# Stepwise replacements in an antibody Fv modelled against a GNAT acetyltransferase domain protein

The target was an acetyltransferase (GNAT) domain-containing protein from Actinomycetes.

Target sequence: MTYRFVDTVPTVEEHGALAISVGWHGDFHWESVPASLAGSLCGVVAYDGEEQPVAMGRVVGDGAFYFYLQDVAVHPDHQRQGLGSQVIRRLRDQIEAMAGADCFVGLFATPDGQTLYAREGFVAENTVGMWQVLRPGKE

Starting Fv, numbered sequentially along each chain: VH: QVELVQSGAEVKKPGESLKISCKGSGYEFDISPIGWVRQAPGKGLEWMGIIFIKYSIIRYSPSFQGQVTISADKSISTAYLQWSSLKASDTAMYYCATEGPRTYAFAYWGQGTLVTVSS VL: DIALTQPASVSGSPGQSITISCTGTSSFTIKYKKVSWYQQHPGKAPKLMIYDVSSRASGVSNRFSGSKSGNTASLTISGLQAEDEADYYCSSFSKREKVYVFGGGTKLTVL

Co-folded model of the target and the binder:
Amino acid sequence: MTYRFVDTVPTVEEHGALAISVGWHGDFHWESVPASLAGSLCGVVAYDGEEQPVAMGRVVGDGAFYFYLQDVAVHPDHQRQGLGSQVIRRLRDQIEAMAGADCFVGLFATPDGQTLYAREGFVAENTVGMWQVLRPGKE
Amino acid sequence: QVELVQSGAEVKKPGESLKISCKGSGYEFDISPIGWVRQAPGKGLEWMGIIFIKYSIIRYSPSFQGQVTISADKSISTAYLQWSSLKASDTAMYYCATEGPRTYAFAYWGQGTLVTVSS
Amino acid sequence: DIALTQPASVSGSPGQSITISCTGTSSFTIKYKKVSWYQQHPGKAPKLMIYDVSSRASGVSNRFSGSKSGNTASLTISGLQAEDEADYYCSSFSKREKVYVFGGGTKLTVL
Repeated sequence: MTYRFVDTVPTVEEHGALAISVGWHGDFHWESVPASLAGSLCGVVAYDGEEQPVAMGRVVGDGAFYFYLQDVAVHPDHQRQGLGSQVIRRLRDQIEAMAGADCFVGLFATPDGQTLYAREGFVAENTVGMWQVLRPGKE
Repeated sequence: QVELVQSGAEVKKPGESLKISCKGSGYEFDISPIGWVRQAPGKGLEWMGIIFIKYSIIRYSPSFQGQVTISADKSISTAYLQWSSLKASDTAMYYCATEGPRTYAFAYWGQGTLVTVSS
Repeated sequence: DIALTQPASVSGSPGQSITISCTGTSSFTIKYKKVSWYQQHPGKAPKLMIYDVSSRASGVSNRFSGSKSGNTASLTISGLQAEDEADYYCSSFSKREKVYVFGGGTKLTVL
């Protein structure tokens, strides 16, 4: 299968379709997705031969020192074709061009995604990832 | 306030078709997905499937794939569950439900539609 | 085997606390998953009580609390009241299989 990569932030429609395909539909406040995508520093979308989006990824951060990979996903029917690695490499290339100096690139991996990120040079050592969900305006 | 109102009870014979409805109000209808849940008499809850209306994506439980059709009409804020050929084993209460934001939880439920299929 | 196991029934007296368990199978662990709990009175639609393991849904009494340890989630009802008599279901979503799973349900009897 031949894939076409575009270094662009996913559209709302592309993001939603891919997020749903990998089982993430309940991880988002859907009304906030347009604003979230607009806040991206950069991104990648891959398309199959029928121009369907089959992989994506994006970067959020300050554009100088702190960069975070978000929404890295490969459609289940297109996994194990090297798409995930290619998305990550393209995101790193864009970060390197943007930062211009030493910088931090981080992420939170799902258990199933750890091997992909480790293969691409990410380490899970000497620190603990900590997170919470804030729900402003809720009781 | 979010409200899901389902069509009325149905009494059918095996082999007949049926389409039941779930009309949403009090929220932007296509933002949250609509799920369908079956409860056979005296039994527990079974998830049948879900429709992501904005994206025109439908997912079925493996147990119900090919057994029912889920659809929606965004213009009238209505989701549907339909059978082409009912079986006696389709006798159950059928609920529609929608998720709360950023959850995998059904926060709002319709009142249910009782479907009775008997000879 | 994608399932959630609940006891068939539990009982308690008014004023007591009770706990209902919900355990994943070996092929469907809930250790890293969100878990929700629903209450259903006879003839009524289910009502969401707890989501995200421990968050109470809007309008739900603080007598209801949720927790999780390893592969087991728990719903605890303190200060048991007659109106708490109902069926209770846990639920979770499998991102891999893209399905919602309900537990088999637990009938709570208030003696």

All structures and effects on binding were computed, and none was tested experimentally.

## 1. VH P33T

This CDR-H1 replacement was predicted to weaken binding greatly. VH P33 only grazed target H25, yet the threonine variant could not be placed reliably on the target. So slight a contact did not explain the loss; proline may instead have supported the loop's shape.

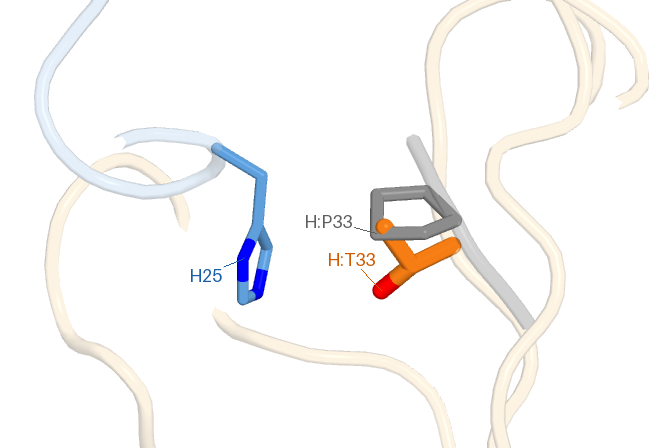
VH P33T near target H25, with the old side chain in gray, the new in orange and target residues in blue. Only one of the repeated predictions is pictured each time, with dashes for its possible hydrogen bonds; only those that persist from model to model count as bonds in the text.

## 2. VH I31W

The modelled interface improved, and this variant became the incumbent. In CDR-H1, VH I31 had rested against target W30 and E31. Tryptophan kept both and reached target P34, suggesting that its broad ring covered this helical patch more fully. Elsewhere, VH E28 met target E31, and VL K34 no longer lay near the like-charged target R135.

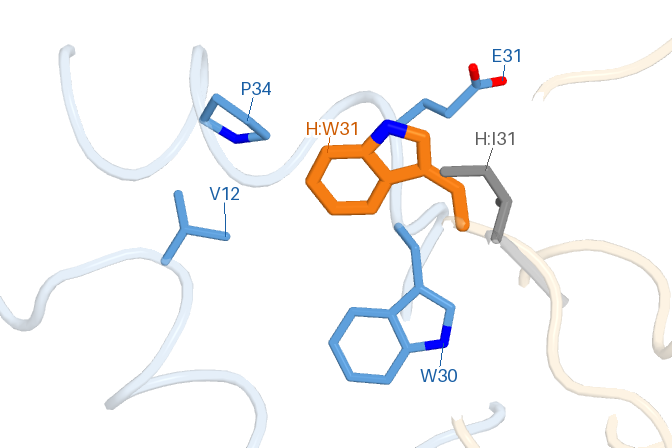
VH I31W with target V12, W30, E31 and P34.

## 3. VH R102G + VL K98R

Predicted binding was essentially unchanged, and the pair was not retained. In CDR-H3, glycine preserved the backbone hydrogen bond to target F28 but gave up arginine's packing against F28 and H29 and its bond to the D27 backbone. In CDR-L3, VL R98 still bonded to the target S21 backbone but lost lysine's packing against S21 and V22. The lost contacts appeared dispensable, unless the replacements offset each other.

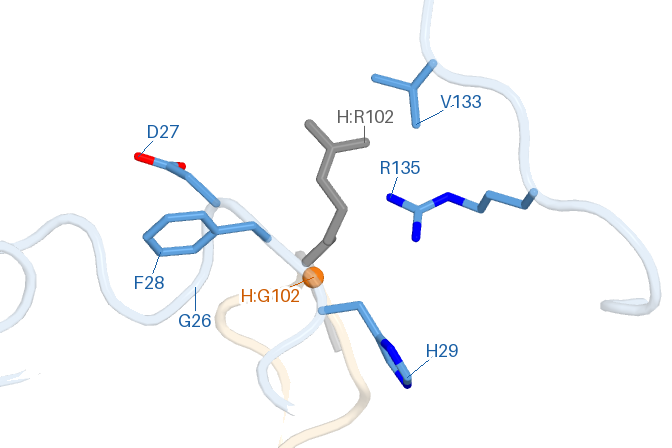
VH R102G with target G26 to H29, V133 and R135.

## 4. VH Y55F

Phenylalanine at this CDR-H2 position gave a better predicted binder and was carried forward. Both rings lay against target V12, E13, G16, I20 and W30, so the contacts did not explain the gain. Removing the hydroxyl may have avoided burying a polar group on a largely nonpolar surface.

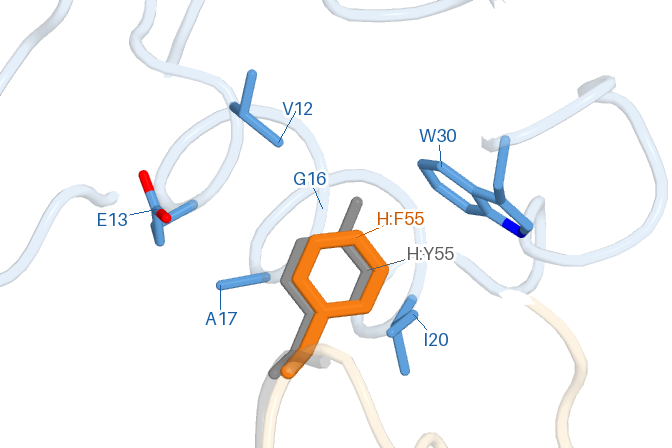
VH Y55F with target V12, E13, G16, A17, I20 and W30.

## 5. VH F55Y + VH Y104V

Predicted binding was sharply reduced, and no dependable complex was obtained. In the incumbent's CDR-H3, VH Y104 lay along target W24 to D27, hydrogen-bonding to D27 and to the backbone of G23, W24 and G26. Valine has neither its ring nor its hydroxyl. Because VH Y55 had been tolerated earlier, suspicion fell mainly on VH Y104V, although it was not tested alone.

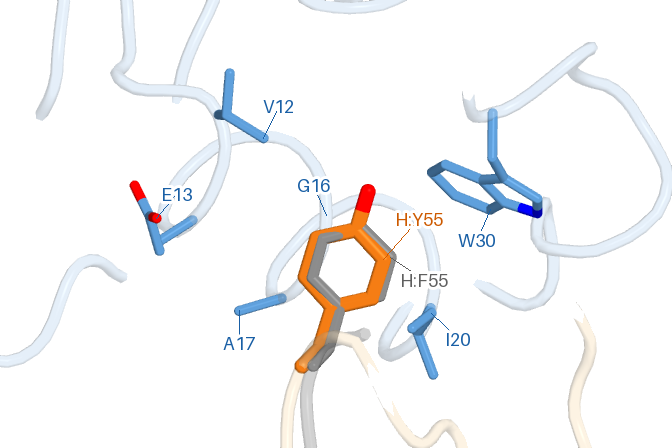
VH F55Y with target V12, E13, G16, A17, I20 and W30.

## 6. VH E99Y + VH R102L

These CDR-H3 replacements were together predicted to be strongly deleterious. VH Y99 kept a hydrogen bond to target H25 and added packing against H25 and G26. VH L102 retained target F28 and H29, lost V133 and gained a backbone hydrogen bond to R135. However, VH P101 left target H29, and VL Y100 lost its bond to target H25. The pair may have disturbed the surrounding fit, but their effects could not be separated.

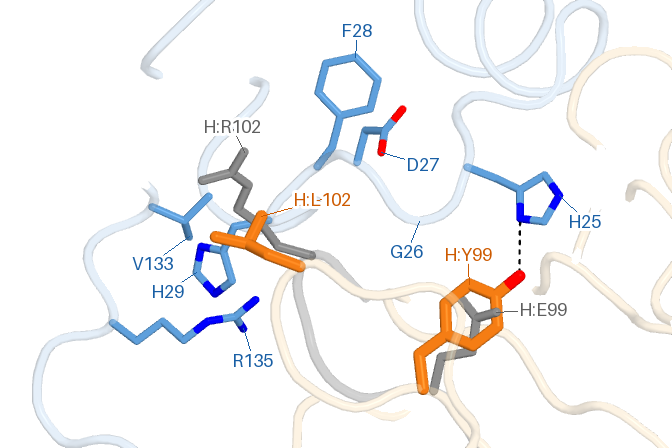
VH E99Y + VH R102L with target H25 to H29, V133 and R135.

## 7. VH W31G + VL K95I

The result was a far poorer predicted binder, with no reliable binding orientation. Glycine removed the ring that had covered target W30, E31 and P34. In CDR-L3, VL K95 had leaned on target G23 and W24 and formed a salt bridge with D27, which isoleucine cannot make. Either loss could have contributed.

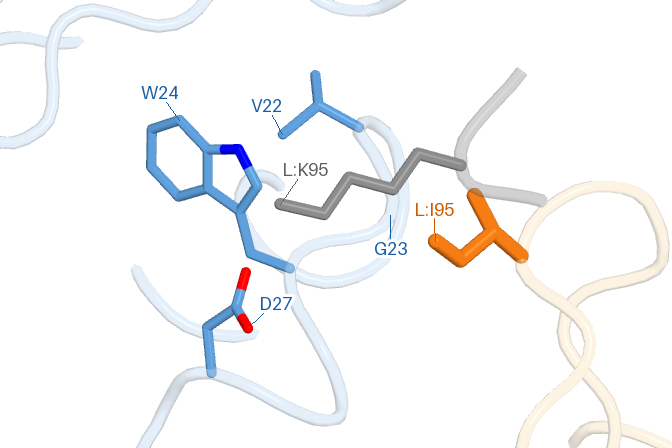
VL K95I with target V22, G23, W24 and D27.

## 8. VH F55L

With leucine, the modelled interface deteriorated. It kept target G16 and W30 but no longer reached V12, E13 or I20, and new contacts from VH R102 to target D27 and R135 did not compensate. Hydrophobicity alone seemed insufficient on a surface that suited the breadth of a phenyl ring.

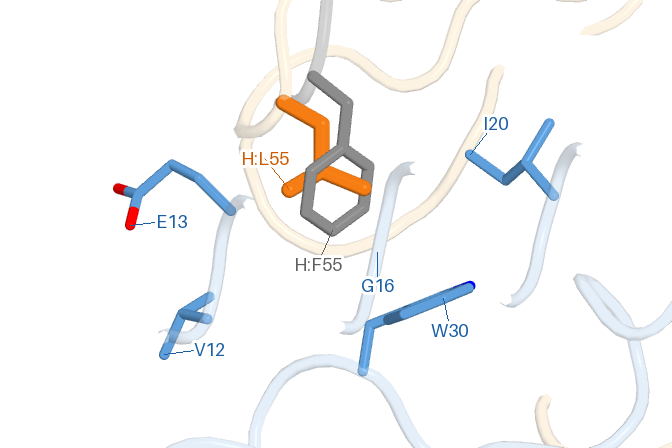
VH F55L with target V12, E13, G16, I20 and W30.

## 9. VH W31Y

This replacement was predicted to weaken binding. Tyrosine retained target W30 and E31 but, like the original isoleucine, fell short of P34. Tryptophan's advantage therefore probably lay in its reach rather than in aromatic character alone.

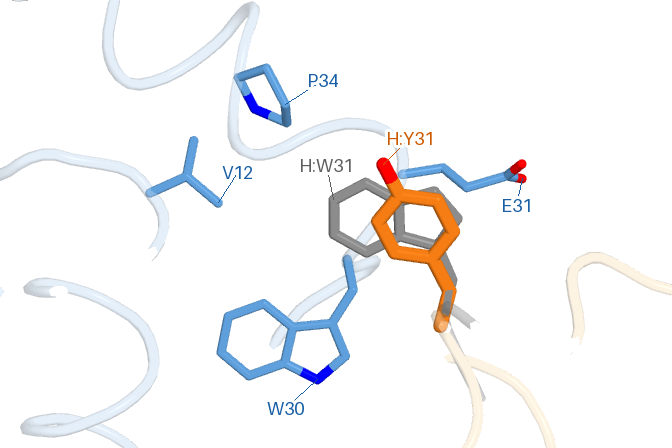
VH W31Y with target V12, W30, E31 and P34.

## 10. VL F93L

Predicted binding was greatly reduced. In CDR-L3, VL F93 had sat against target G23 and H25, whereas the leucine variant yielded no trustworthy arrangement. A flat ring plausibly fitted the glycine backbone and histidine better than a branched side chain could.

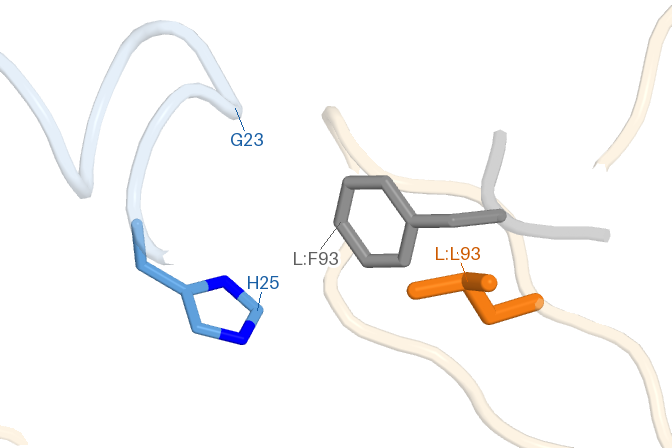
VL F93L with target G23 and H25.

## 11. VL K98Y

Tyrosine was predicted to be roughly neutral, so the incumbent stood. It exchanged lysine's contacts with target S21 for packing and hydrogen bonds at I20 and H25, while keeping G23. Meanwhile, VL K95 lost its packing against target W24, as did VL Y100 against target H25. Gains and losses may have cancelled.

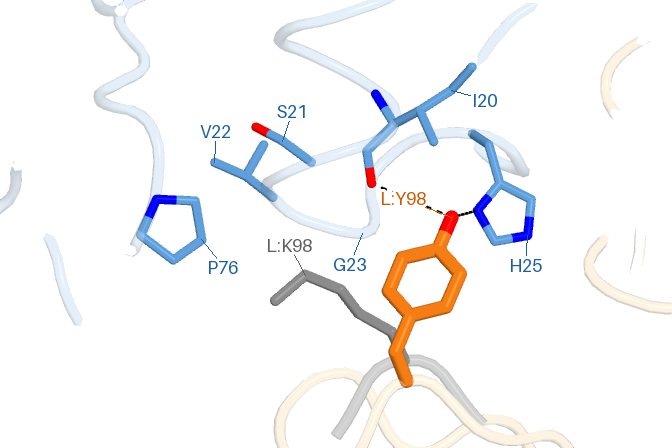
VL K98Y with target I20 to G23, H25 and P76.

## 12. VH F52R + VL Y51F

The modelled interface deteriorated severely, leaving the position of the Fv uncertain. VH F52 in CDR-H2 had contacted target I20 and H25, and the framework residue VL Y51 had lain against target R135. Placing a charge beside nonpolar target I20 was a plausible cost, but the loss of the VL hydroxyl could not be excluded.

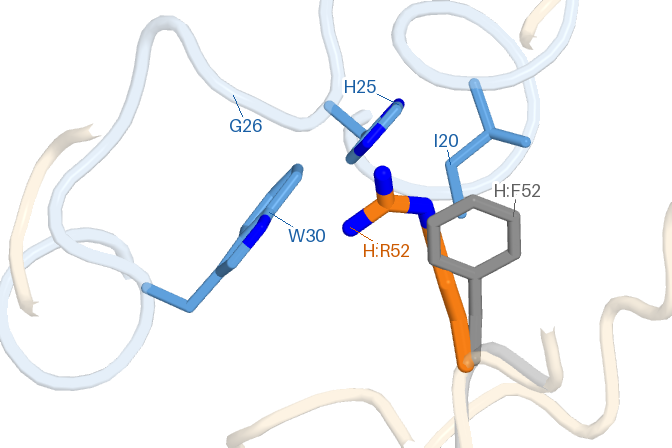
VH F52R, superimposed on the incumbent's pose, with target I20, H25, G26 and W30.

## 13. VH W31G

On its own, this replacement was predicted to be highly deleterious. Glycine made only marginal contact with target W30 and none with E31 or P34. Packing was also lost between VH E28 and target E31, VH F55 and target V12, and VL Y100 and target H25. The tryptophan thus appeared to help seat other residues, and its removal could have accounted for much of step 7.

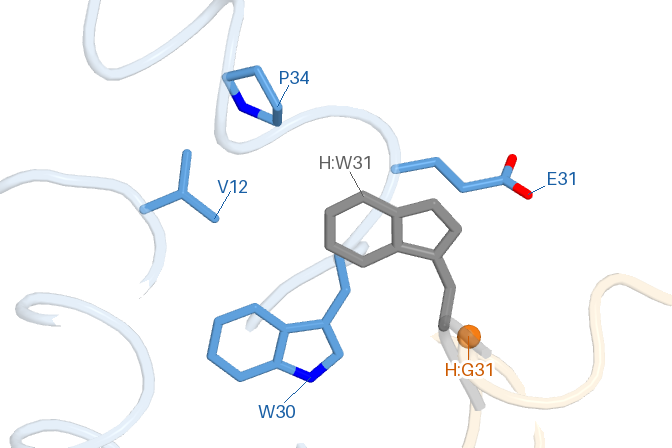
VH W31G with target V12, W30, E31 and P34.

## 14. VH R102H + VH Y104N

This pair produced a much poorer predicted binder. VH H102 kept target F28 and made backbone hydrogen bonds with G26 and R135, but lost H29 and V133. VH N104 merely brushed target H25, G26 and D27, without tyrosine's hydrogen bonds. As in step 5, the result was consistent with a need for VH Y104 but did not isolate it.

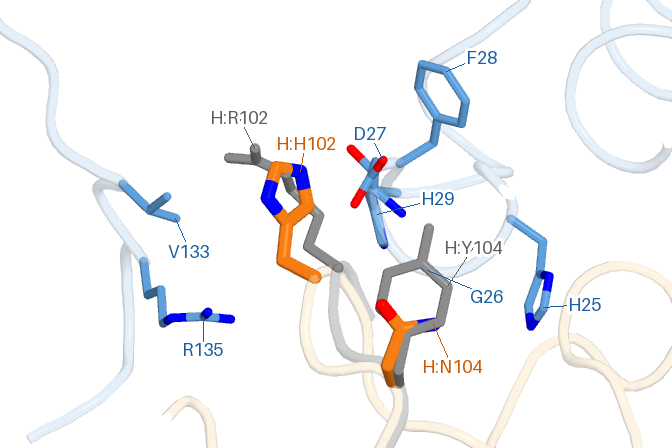
VH R102H + VH Y104N with target H25 to H29, V133 and R135.

## 15. VL F93I

Isoleucine was predicted to weaken binding substantially. As with leucine, no credible complex emerged, reinforcing the inference that target G23 and H25 favored an aromatic partner over an aliphatic one.

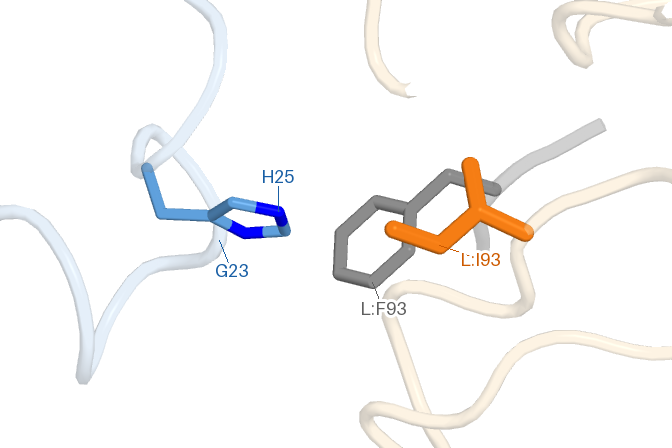
VL F93I with target G23 and H25.

## 16. VH R102E

The charge reversal greatly reduced predicted binding. Glutamate stayed against target F28 and H29 but lost V133, and neighboring VH T103 lost its backbone hydrogen bond with target G26. Since glycine had been tolerated within the step 3 pair, a negative charge near target D27 seemed a likelier cause than the absence of arginine.

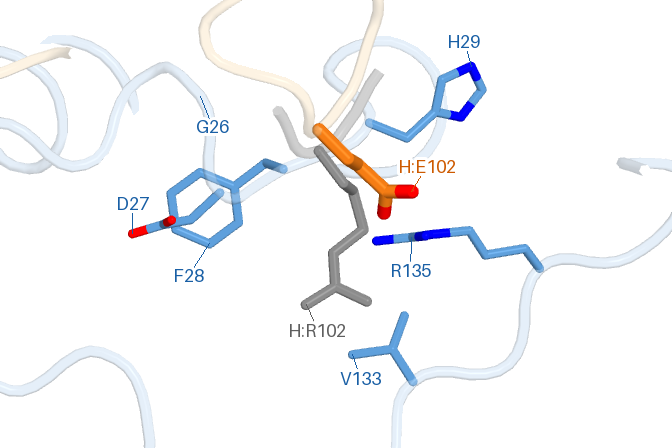
VH R102E with target G26 to H29, V133 and R135.

## 17. VH E28N + VL F93W

Together these replacements were predicted to strengthen binding, and both entered the incumbent. In CDR-H1, VH N28 exchanged a like-charge approach to target E31 for a hydrogen bond. VL W93 stayed against target H25 and traded packing at G23 for a hydrogen bond to its backbone, presumably through the indole NH. VH Y104 gained a bond to the target D27 backbone, while VL Y100 lost its contacts with target H25. Either replacement, or both, could have supplied the gain.

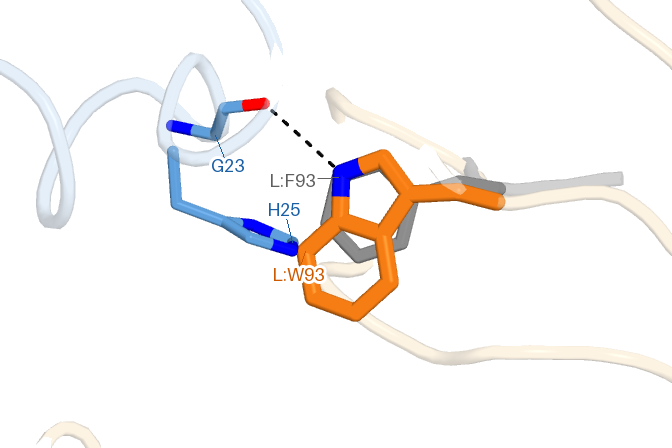
VL F93W with target G23 and H25.

## Final design and target preferences

The best design carried VH E28N + VH I31W + VH Y55F + VL F93W. It was a far better predicted binder than the start, and its interface was modelled with confidence.

Final sequence: VH: QVELVQSGAEVKKPGESLKISCKGSGYNFDWSPIGWVRQAPGKGLEWMGIIFIKFSIIRYSPSFQGQVTISADKSISTAYLQWSSLKASDTAMYYCATEGPRTYAFAYWGQGTLVTVSS VL: DIALTQPASVSGSPGQSITISCTGTSSFTIKYKKVSWYQQHPGKAPKLMIYDVSSRASGVSNRFSGSKSGNTASLTISGLQAEDEADYYCSSWSKREKVYVFGGGTKLTVL

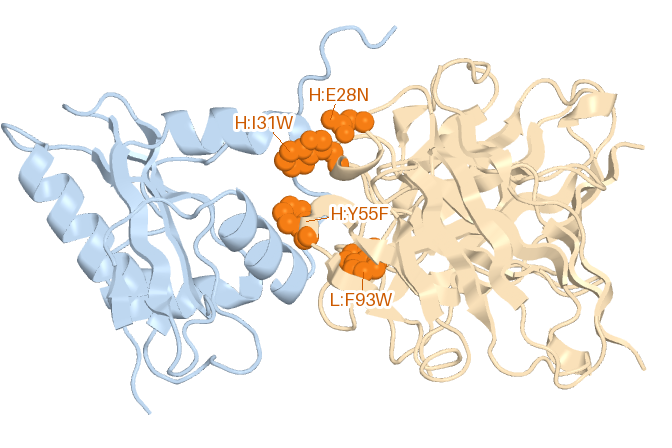
The final complex, with the target in pale blue, the Fv in pale orange and side chains differing from the start as orange spheres.

The predictions favored broad aromatic side chains against the target's helices: tryptophan at VH 31, reaching target P34, and phenylalanine at VH 55, spanning target V12, I20 and W30. Along the target loop from G23 to H29, they favored an aromatic residue at VL 93 and, on evidence from paired replacements, tyrosine at VH 104. VH F52, VH E99 and the salt-bridging VL K95 also engaged this loop, and a neutral amide at VH 28 appeared to suit target E31, although none of these was varied alone. VL 98 seemed comparatively tolerant.

The predictions disfavored smaller side chains at VH 31, leucine or tyrosine at VH 55, branched aliphatic residues at VL 93, glutamate at VH 102 and threonine in place of VH P33.